Nanobody design against the AnsR regulator

The surface this nanobody covers is a patch of helices and loops on AnsR, a putative HTH-type transcriptional regulator from Brochothrix. It offers hydrophobic side chains, exposed backbone and charges of both signs. All structures and binding effects described here are computed, and none is measured.

Target, possibly one domain of the protein: MEILKSLRQTTKLRQVDIANALGIARTTYAMYETGQRTPDKDMLMKLASFFEVSVDYLIGYESTPIEMSHLAENDLLDWYRLLPEADPADLQKLKKIWDIIKED

Starting binder: QVQLVESGGGLVQAGGSLRLSCAASGSISSFDGMGWYRQAPGKQREVVATSWSDGTIGYADSVKGRFTISRDNDKNTVDLQMNNLKPEDTADYYCRAFSYASYSLAETYWGQGTQVTVSS

This is the structural model for those sequences.
Amino acid sequence: MEILKSLRQTTKLRQVDIANALGIARTTYAMYETGQRTPDKDMLMKLASFFEVSVDYLIGYESTPIEMSHLAENDLLDWYRLLPEADPADLQKLKKIWDIIKED
Amino acid sequence: QVQLVESGGGLVQAGGSLRLSCAASGSISSFDGMGWYRQAPGKQREVVATSWSDGTIGYADSVKGRFTISRDNDKNTVDLQMNNLKPEDTADYYCRAFSYASYSLAETYWGQGTQVTVSS
């Protein structure tokens, strides 16, 4: 997973530092970075919480910006992600409704 | 929101021992893990020890065999027993909780820190 290398470089940690924190061998962690070994579900959760990112971000799903966290907490994120693909005429209608609601 | 409070820091002579404690306002069993970090003056923060909810424990190479991380579910604390202390262990020590907080977002909680000074 190339994303792990980028996250490690941002934190300026060595591979051994992360491996020690996770209770695994440095070579096992190195294989996660290169893709020679795939983390299981429990390891993905540890990696996500260790690096302060979502599991979706680690597995290559499009990142959810922090400013969108309220959408996720209210089950609106899936709906929001459909909007770029929606018919522009429908989006115009939604905007008009939104503008009316906001003025109240 | 979870609050973490560290205690047990202080001044100790080389070869001595200290026990740090991290009290949480929420149940520690609800986190993916808990950990101790440290930061010496002019250095980057480093991971010292971790205790994961699946029973996995991790230690930095520099502290293996000298430090022990443990959980106390009755007191709702995560403790770091530090033995055979050395001057290079001098740092601010921070408690961290690892949380998978919701949906696709991760949360992390930090304590305010406790100072450990090891004199030669």

Numbering runs sequentially along each chain, without an antibody scheme. At the start, the binder's CDR2 lies against target A21, L22 and K46, while CDR3 meets target S49, F50 and E52. Each mutant is made from, and compared with, the best design so far, called the parent. All changes are in the binder.

1. In CDR3, F98 rests on target S49 and F50, S99 grazes S49, and L105 has no stable contact. True or false: F98P, S99H and L105W loosen binding? Result: True, predicted binding is weaker, and the parent stays. The pose shifts and W105 reaches target R81, but P98 loses target F50, H99 finds no partner, and T108 loses its hydrogen bond to target E52. Proline may be too small to replace the aromatic ring.

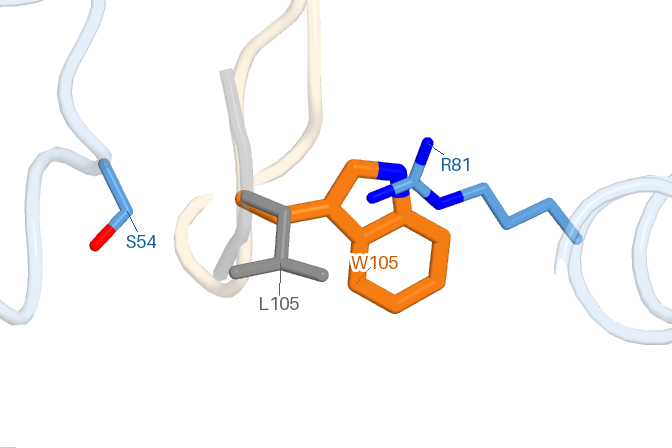
L105W near target S54 and R81, with the old side chain gray, the new one orange and the target blue. Throughout, dashed lines are the polar contacts of just the one model drawn; the discussion ignores those that don't recur across predictions.

2. D54 in CDR2 forms a salt bridge with target K46. In CDR3, F98 contacts target S49 and F50, L105 is free, and T108 hydrogen-bonds to target E52. Do D54S, F98E, L105G and T108S weaken binding? Result: Yes, greatly, in the prediction, so the parent stays. No reliable pose emerges. Removing a salt bridge and putting a charge beside target F50 are both plausible causes.

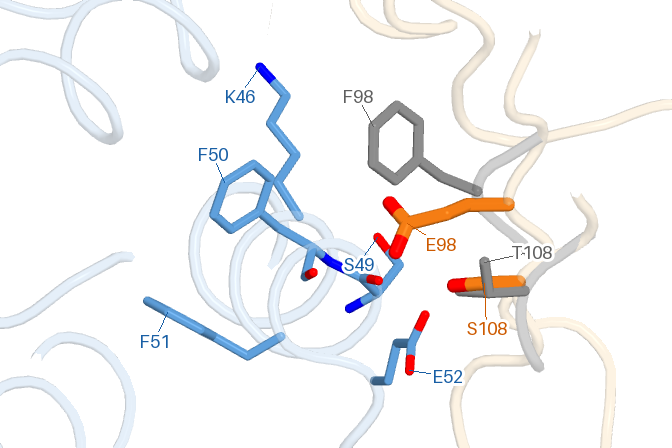
F98E and T108S overlaid on the parent's pose, with target K46, S49, F50 and E52.

3. T50 hydrogen-bonds to the backbone of target A21, G58 skims target N20, A21 and G23, F98 lies on target S49 and F50, and Y103 has no lasting contact. Are T50V, G58T, F98V and Y103I together affinity-enhancing, affinity-reducing or neutral? Result: Strongly affinity-reducing, as modelled, and the parent stays. The binder cannot be placed with confidence. Lost aromatic contact at 98 or crowding at 58 could contribute.

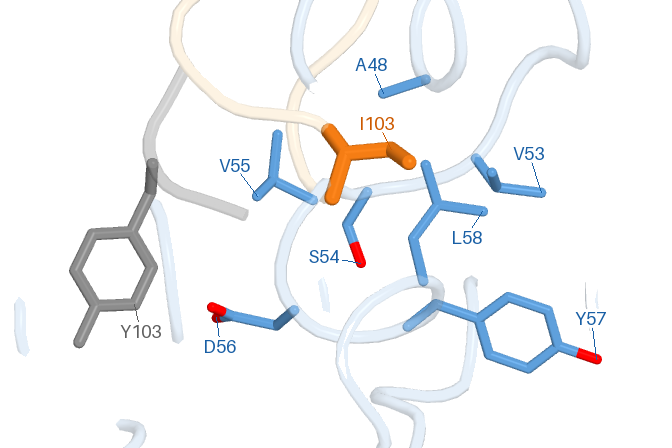
Y103I overlaid on the parent's pose, with target A48 and V53 through L58.

4. D32 in CDR1 brushes target M45 and S49, and D54 pairs with target K46. R96 in CDR3 bonds to the backbone of target S49 and F50 and forms a salt bridge with E52. What happens with D32P, D54I and R96E? Result: Predicted binding deteriorates sharply, and the parent stays. The pose is uncertain, but the changes remove favorable charge pairs, and E96 would probably repel target E52.

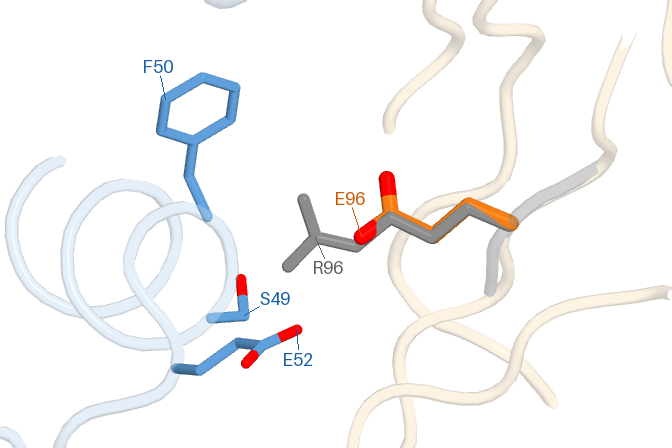
R96E overlaid on the parent's pose, with target S49, F50 and E52.

5. W52 in CDR2 hydrogen-bonds to the backbone of target A21 and leans on L22 and K46. G58 sits at the edge of contact, and Y103 is free. Do W52D, G58E and Y103L reduce the binder's hold? Result: Yes, the computed hold is much reduced, and the parent stays. No trustworthy pose is found. Aspartate probably cannot replace tryptophan's broad surface and hydrogen-bond donor.

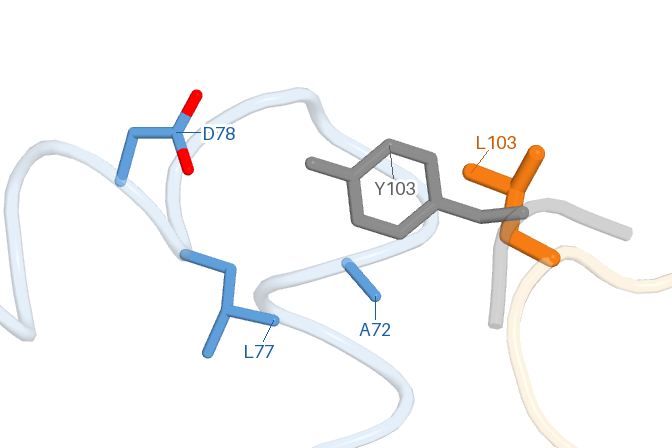
Y103L overlaid on the parent's pose, with target A72, L77 and D78.

6. In CDR3, S99 grazes target S49, while Y103 and L105 make no stable contact. True or false: S99A, Y103S and L105N loosen binding? Result: True, weaker binding is predicted, and the parent stays. None of the new residues engages the target. Y100 gains contact with target V55, but T50, D61 and R96 lose hydrogen bonds to target A21, N20 and S49, respectively. Residues with little contact may still shape the loop.

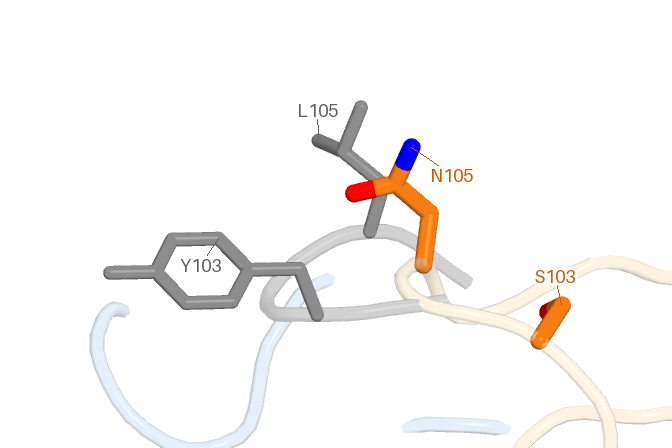
Y103S and L105N, with no target residue close enough to draw.

7. R96 engages target S49, F50 and E52, whereas S102 and L105 have no regular partner. Do R96Y, S102D and L105G weaken binding? Result: Yes, the predicted loss is large, and the parent stays. The model settles on no dependable pose. Tyrosine cannot supply the positive charge facing target E52, and glycine may loosen CDR3.

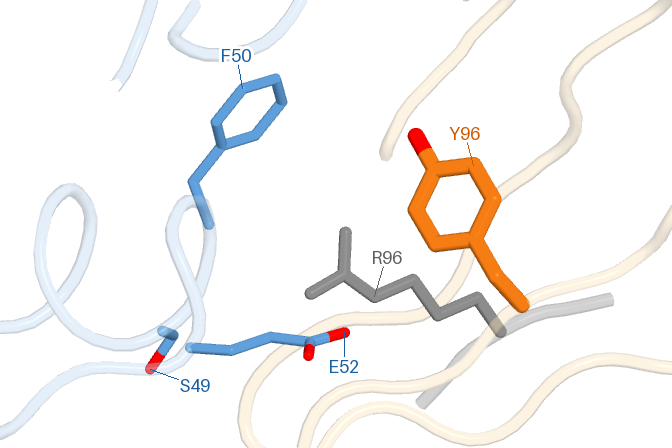
R96Y with target S49, F50 and E52.

8. T50 bonds to the backbone of target A21, R96 engages target S49, F50 and E52, and S104 in CDR3 skims target S54. How would you categorise the effect of T50V, R96K and S104A on affinity? Result: About neutral in the prediction, so the parent stays. V50 still rests on target A21 and K96 keeps the salt bridge, though both give up their bonds to the target backbone. A104 remains peripheral, and Y59 gains a backbone bond with target N20. Preserving size at 50 and charge at 96 may suffice, and T50V alone seems unlikely to explain mutant 3.

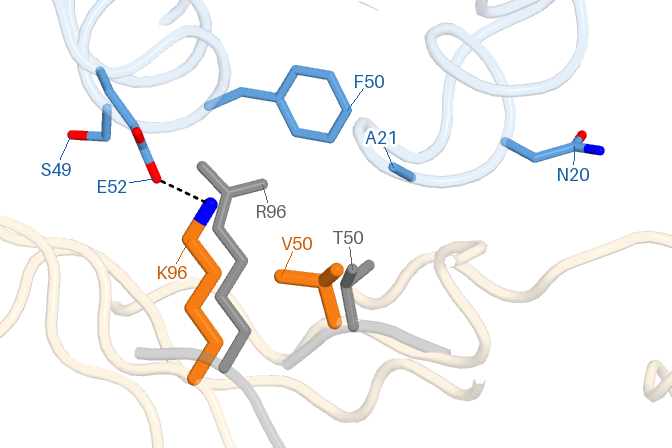
R96K and T50V with target N20, A21, S49, F50 and E52.

9. G58 lightly touches target N20, A21 and G23, while Y103 and A106 in CDR3 have no stable contact. What happens with G58P, Y103I and A106D? Result: Binding is expected to deteriorate, and the parent stays. Without a reliable pose the cause is unclear, though proline may distort CDR2 close to the target.

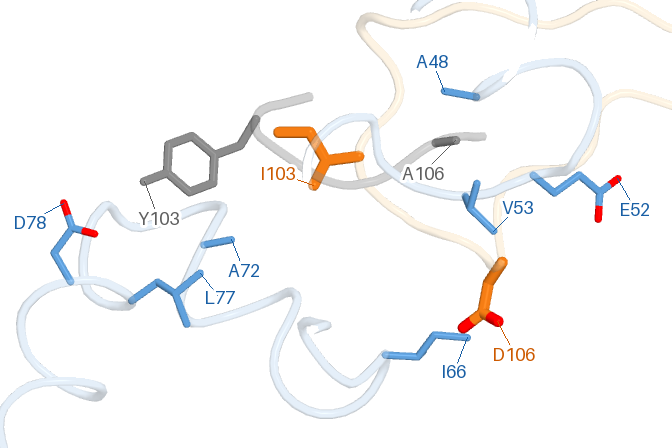
Y103I and A106D overlaid on the parent's pose, with target residues including A48, E52 and V53.

10. D32 brushes target M45 and S49, Y100 and A106 have no lasting contact, and T108 bonds to target E52. Do D32F, Y100F, A106G and T108S reduce the hold? Result: No, the predicted hold becomes far firmer, and this mutant becomes the parent. F32 lies against target M45 and K46, and F100 against target M45, A48 and S49. G106 and S104 form backbone hydrogen bonds with target V53 and V55, L105 rests on V53, and S108 bonds to target E52 through both backbone and side chain.

The gain comes despite D54 nearing the like-charged target D42, D61 losing its bond to target N20, and R96 losing its links to target S49 and E52. Hydrophobic burial and backbone pairing probably outweigh these costs, though no single change can take the credit.

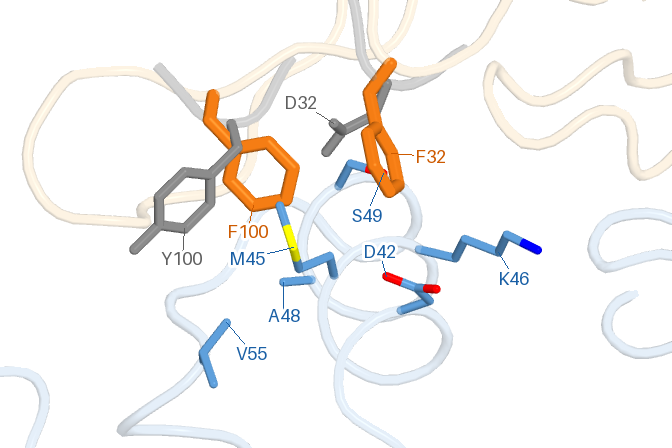
Y100F and D32F with target D42, M45, K46, A48, S49 and V55.

11. Y59 in CDR2 grazes target N20, R96 now bonds only to the backbone of target F50, and Y103 is free. True or false: Y59T, R96N and Y103F loosen binding? Result: True, modelled binding is weaker, and the parent stays. In a shifted pose, T59 bonds to the backbone of target N20, F103 meets target K41, M45 and V55, and N96 loses contact. F98 leaves target F50, and F100 leaves target A48 and S49. The new contacts apparently do not repay these losses.

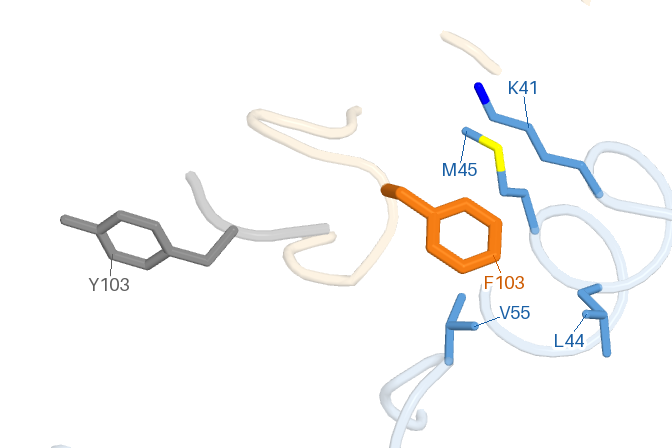
Y103F with target K41, L44, M45 and V55.

12. In CDR3, S102 has no partner, S104 rests on target V55 and pairs with its backbone, and E107 skims target S49 and E52. Do S102R, S104G and E107I weaken binding? Result: No, they are predicted to strengthen it, and this mutant becomes the parent. R102 bonds to the backbone of target P84 and lies along P84 and E85. G104 keeps the backbone bond, and I107 stays marginal. Arginine's reach probably extends the interface, and removing a negative charge near target E52 may also help.

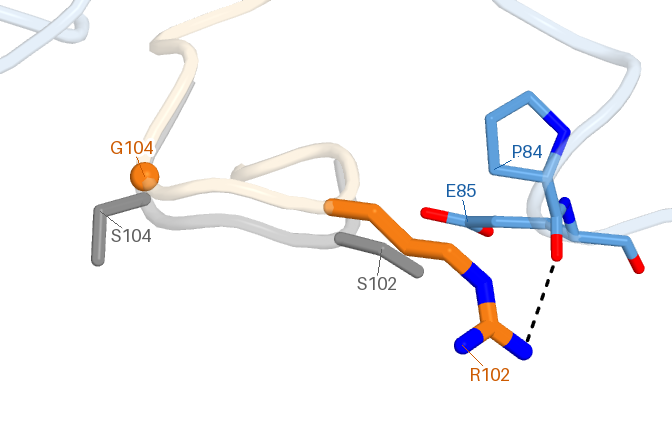
S104G and S102R with target P84 and E85.

13. T50 bonds to target A21, F100 covers target M45, A48 and S49, and G106 pairs with the backbone of target V53. Are T50D, F100I and G106F affinity-enhancing, affinity-reducing or neutral? Result: Strongly affinity-reducing by prediction, and the parent stays. No convincing pose remains. Aspartate may be unwelcome beside the carbonyl of target A21, and a ring at 106 may obstruct backbone pairing.

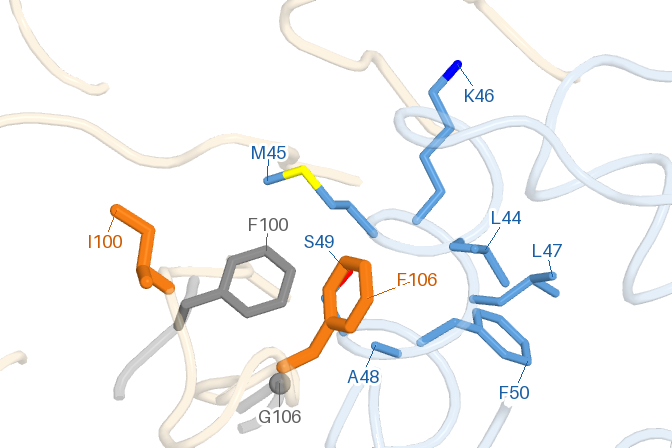
G106F and F100I overlaid on the parent's pose, with target L44 through F50.

14. F32 contacts target M45 and K46, I57 and G58 in CDR2 both graze target G23, and F98 rests on target S49 and F50. What happens with F32Q, I57K, G58E and F98W? Result: Computed binding falls steeply, and the parent stays. The binder's placement is unresolved. Glutamine offers less hydrophobic surface, and larger residues may not fit at 58 or 98.

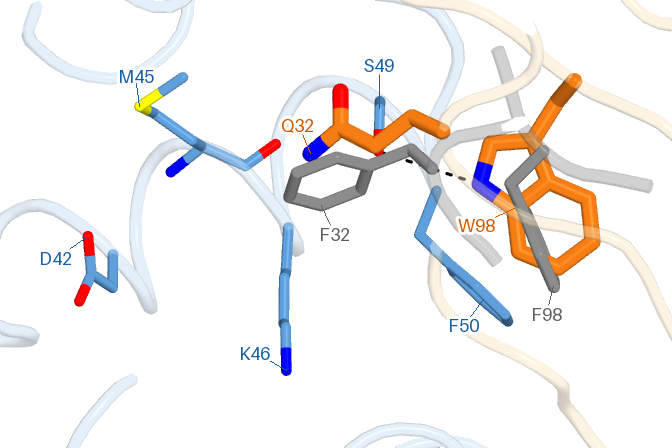
F32Q and F98W with target D42, M45, K46, S49 and F50.

15. In CDR3, S99, A101 and Y103 lightly touch target S49, E85 and S54/P84, respectively, while G104 bonds to target V55. Do S99G, A101T, Y103F and G104I reduce the hold? Result: Yes, the predicted hold is reduced, and the parent stays. G99 still grazes the target and T101 does not. Yet F103 settles on target P84, and I104 keeps the backbone bond while adding contact with target V55, so the contacts do not explain the decline.

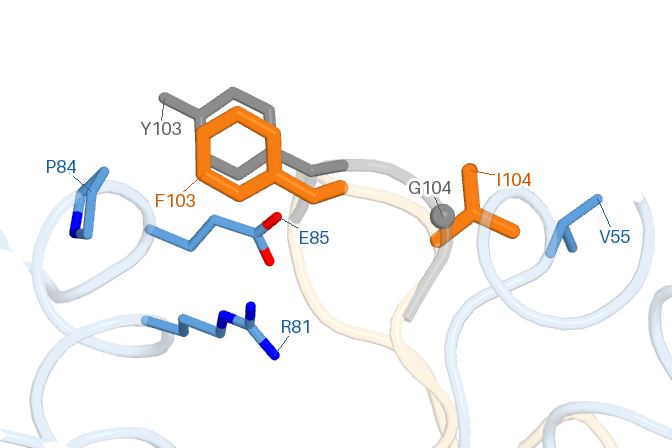
G104I and Y103F with target V55, R81, P84 and E85.

16. F98 and F100 together cover target M45, A48, S49 and F50, while Y103 skims target S54 and P84. True or false: F98M, F100L and Y103F loosen binding? Result: True, predicted binding is weaker, and the parent stays. M98 loses target F50, L100 loses target A48, and F103 remains peripheral. T50 also leaves target A21, despite new bonds elsewhere to target N20. Flat rings may fit this helix better than aliphatic chains do.

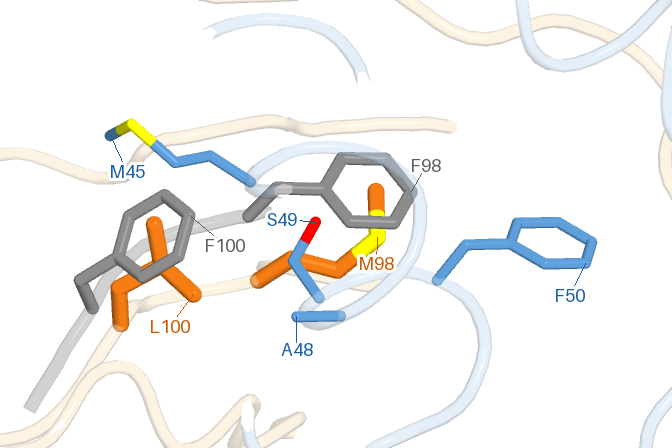
F100L and F98M with target M45, A48, S49 and F50.

17. F98 rests on target S49 and F50, G104 and G106 pair with the backbone of target V55 and V53, and I107 touches the target only lightly. Do F98Y, G104M, G106L and I107L weaken binding? Result: Yes, greatly, as modelled, and the parent stays. Y98 keeps its contacts and L107 stays marginal, but both backbone bonds vanish. M104 disengages, while L106 presses against target A48 and E52 through S54. Since isoleucine at 104 kept its bond in mutant 15, bulk at 106 is the likelier obstacle.

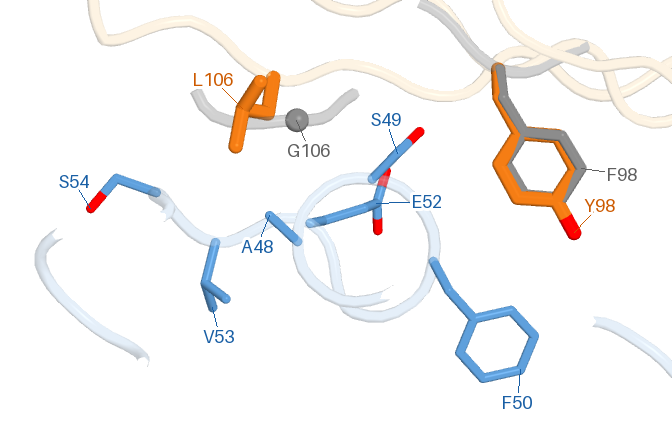
G106L and F98Y with target A48, S49, F50 and E52 through S54.

The best design overall is mutant 12, predicted to bind far better than the start, with a confidently modelled interface. It carries D32F, Y100F, S102R, S104G, A106G, E107I and T108S.

Final binder: QVQLVESGGGLVQAGGSLRLSCAASGSISSFFGMGWYRQAPGKQREVVATSWSDGTIGYADSVKGRFTISRDNDKNTVDLQMNNLKPEDTADYYCRAFSFARYGLGISYWGQGTQVTVSS

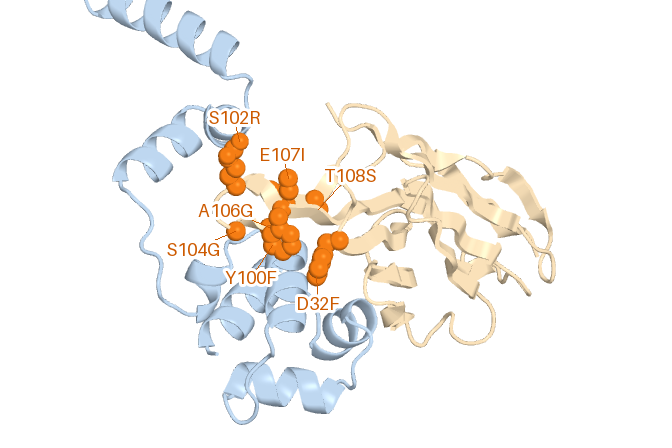
The final complex, with the target pale blue, the binder pale orange and the changed side chains as orange spheres.

For this target, the predictions favor phenylalanines at binder positions 32, 98 and 100, covering the target helix from M45 to F50. They favor a CDR3 that pairs with the backbone of target V53 and V55, with glycine at 104 and especially 106, L105 against V53, and a small hydroxyl residue at 108 for target E52. A long arginine at 102 reaches target P84 and E85, and R96 bonds to the backbone of F50. In CDR2, T50 and W52 hold target A21, while D54 and T56 engage target K46.

The predictions disfavor bulk at binder position 106, replacing G58 or F98, acidic residues at 50, 52 or 96, and aliphatic substitutes at 100. Every mutant combines several changes, so these preferences are inferences about each position.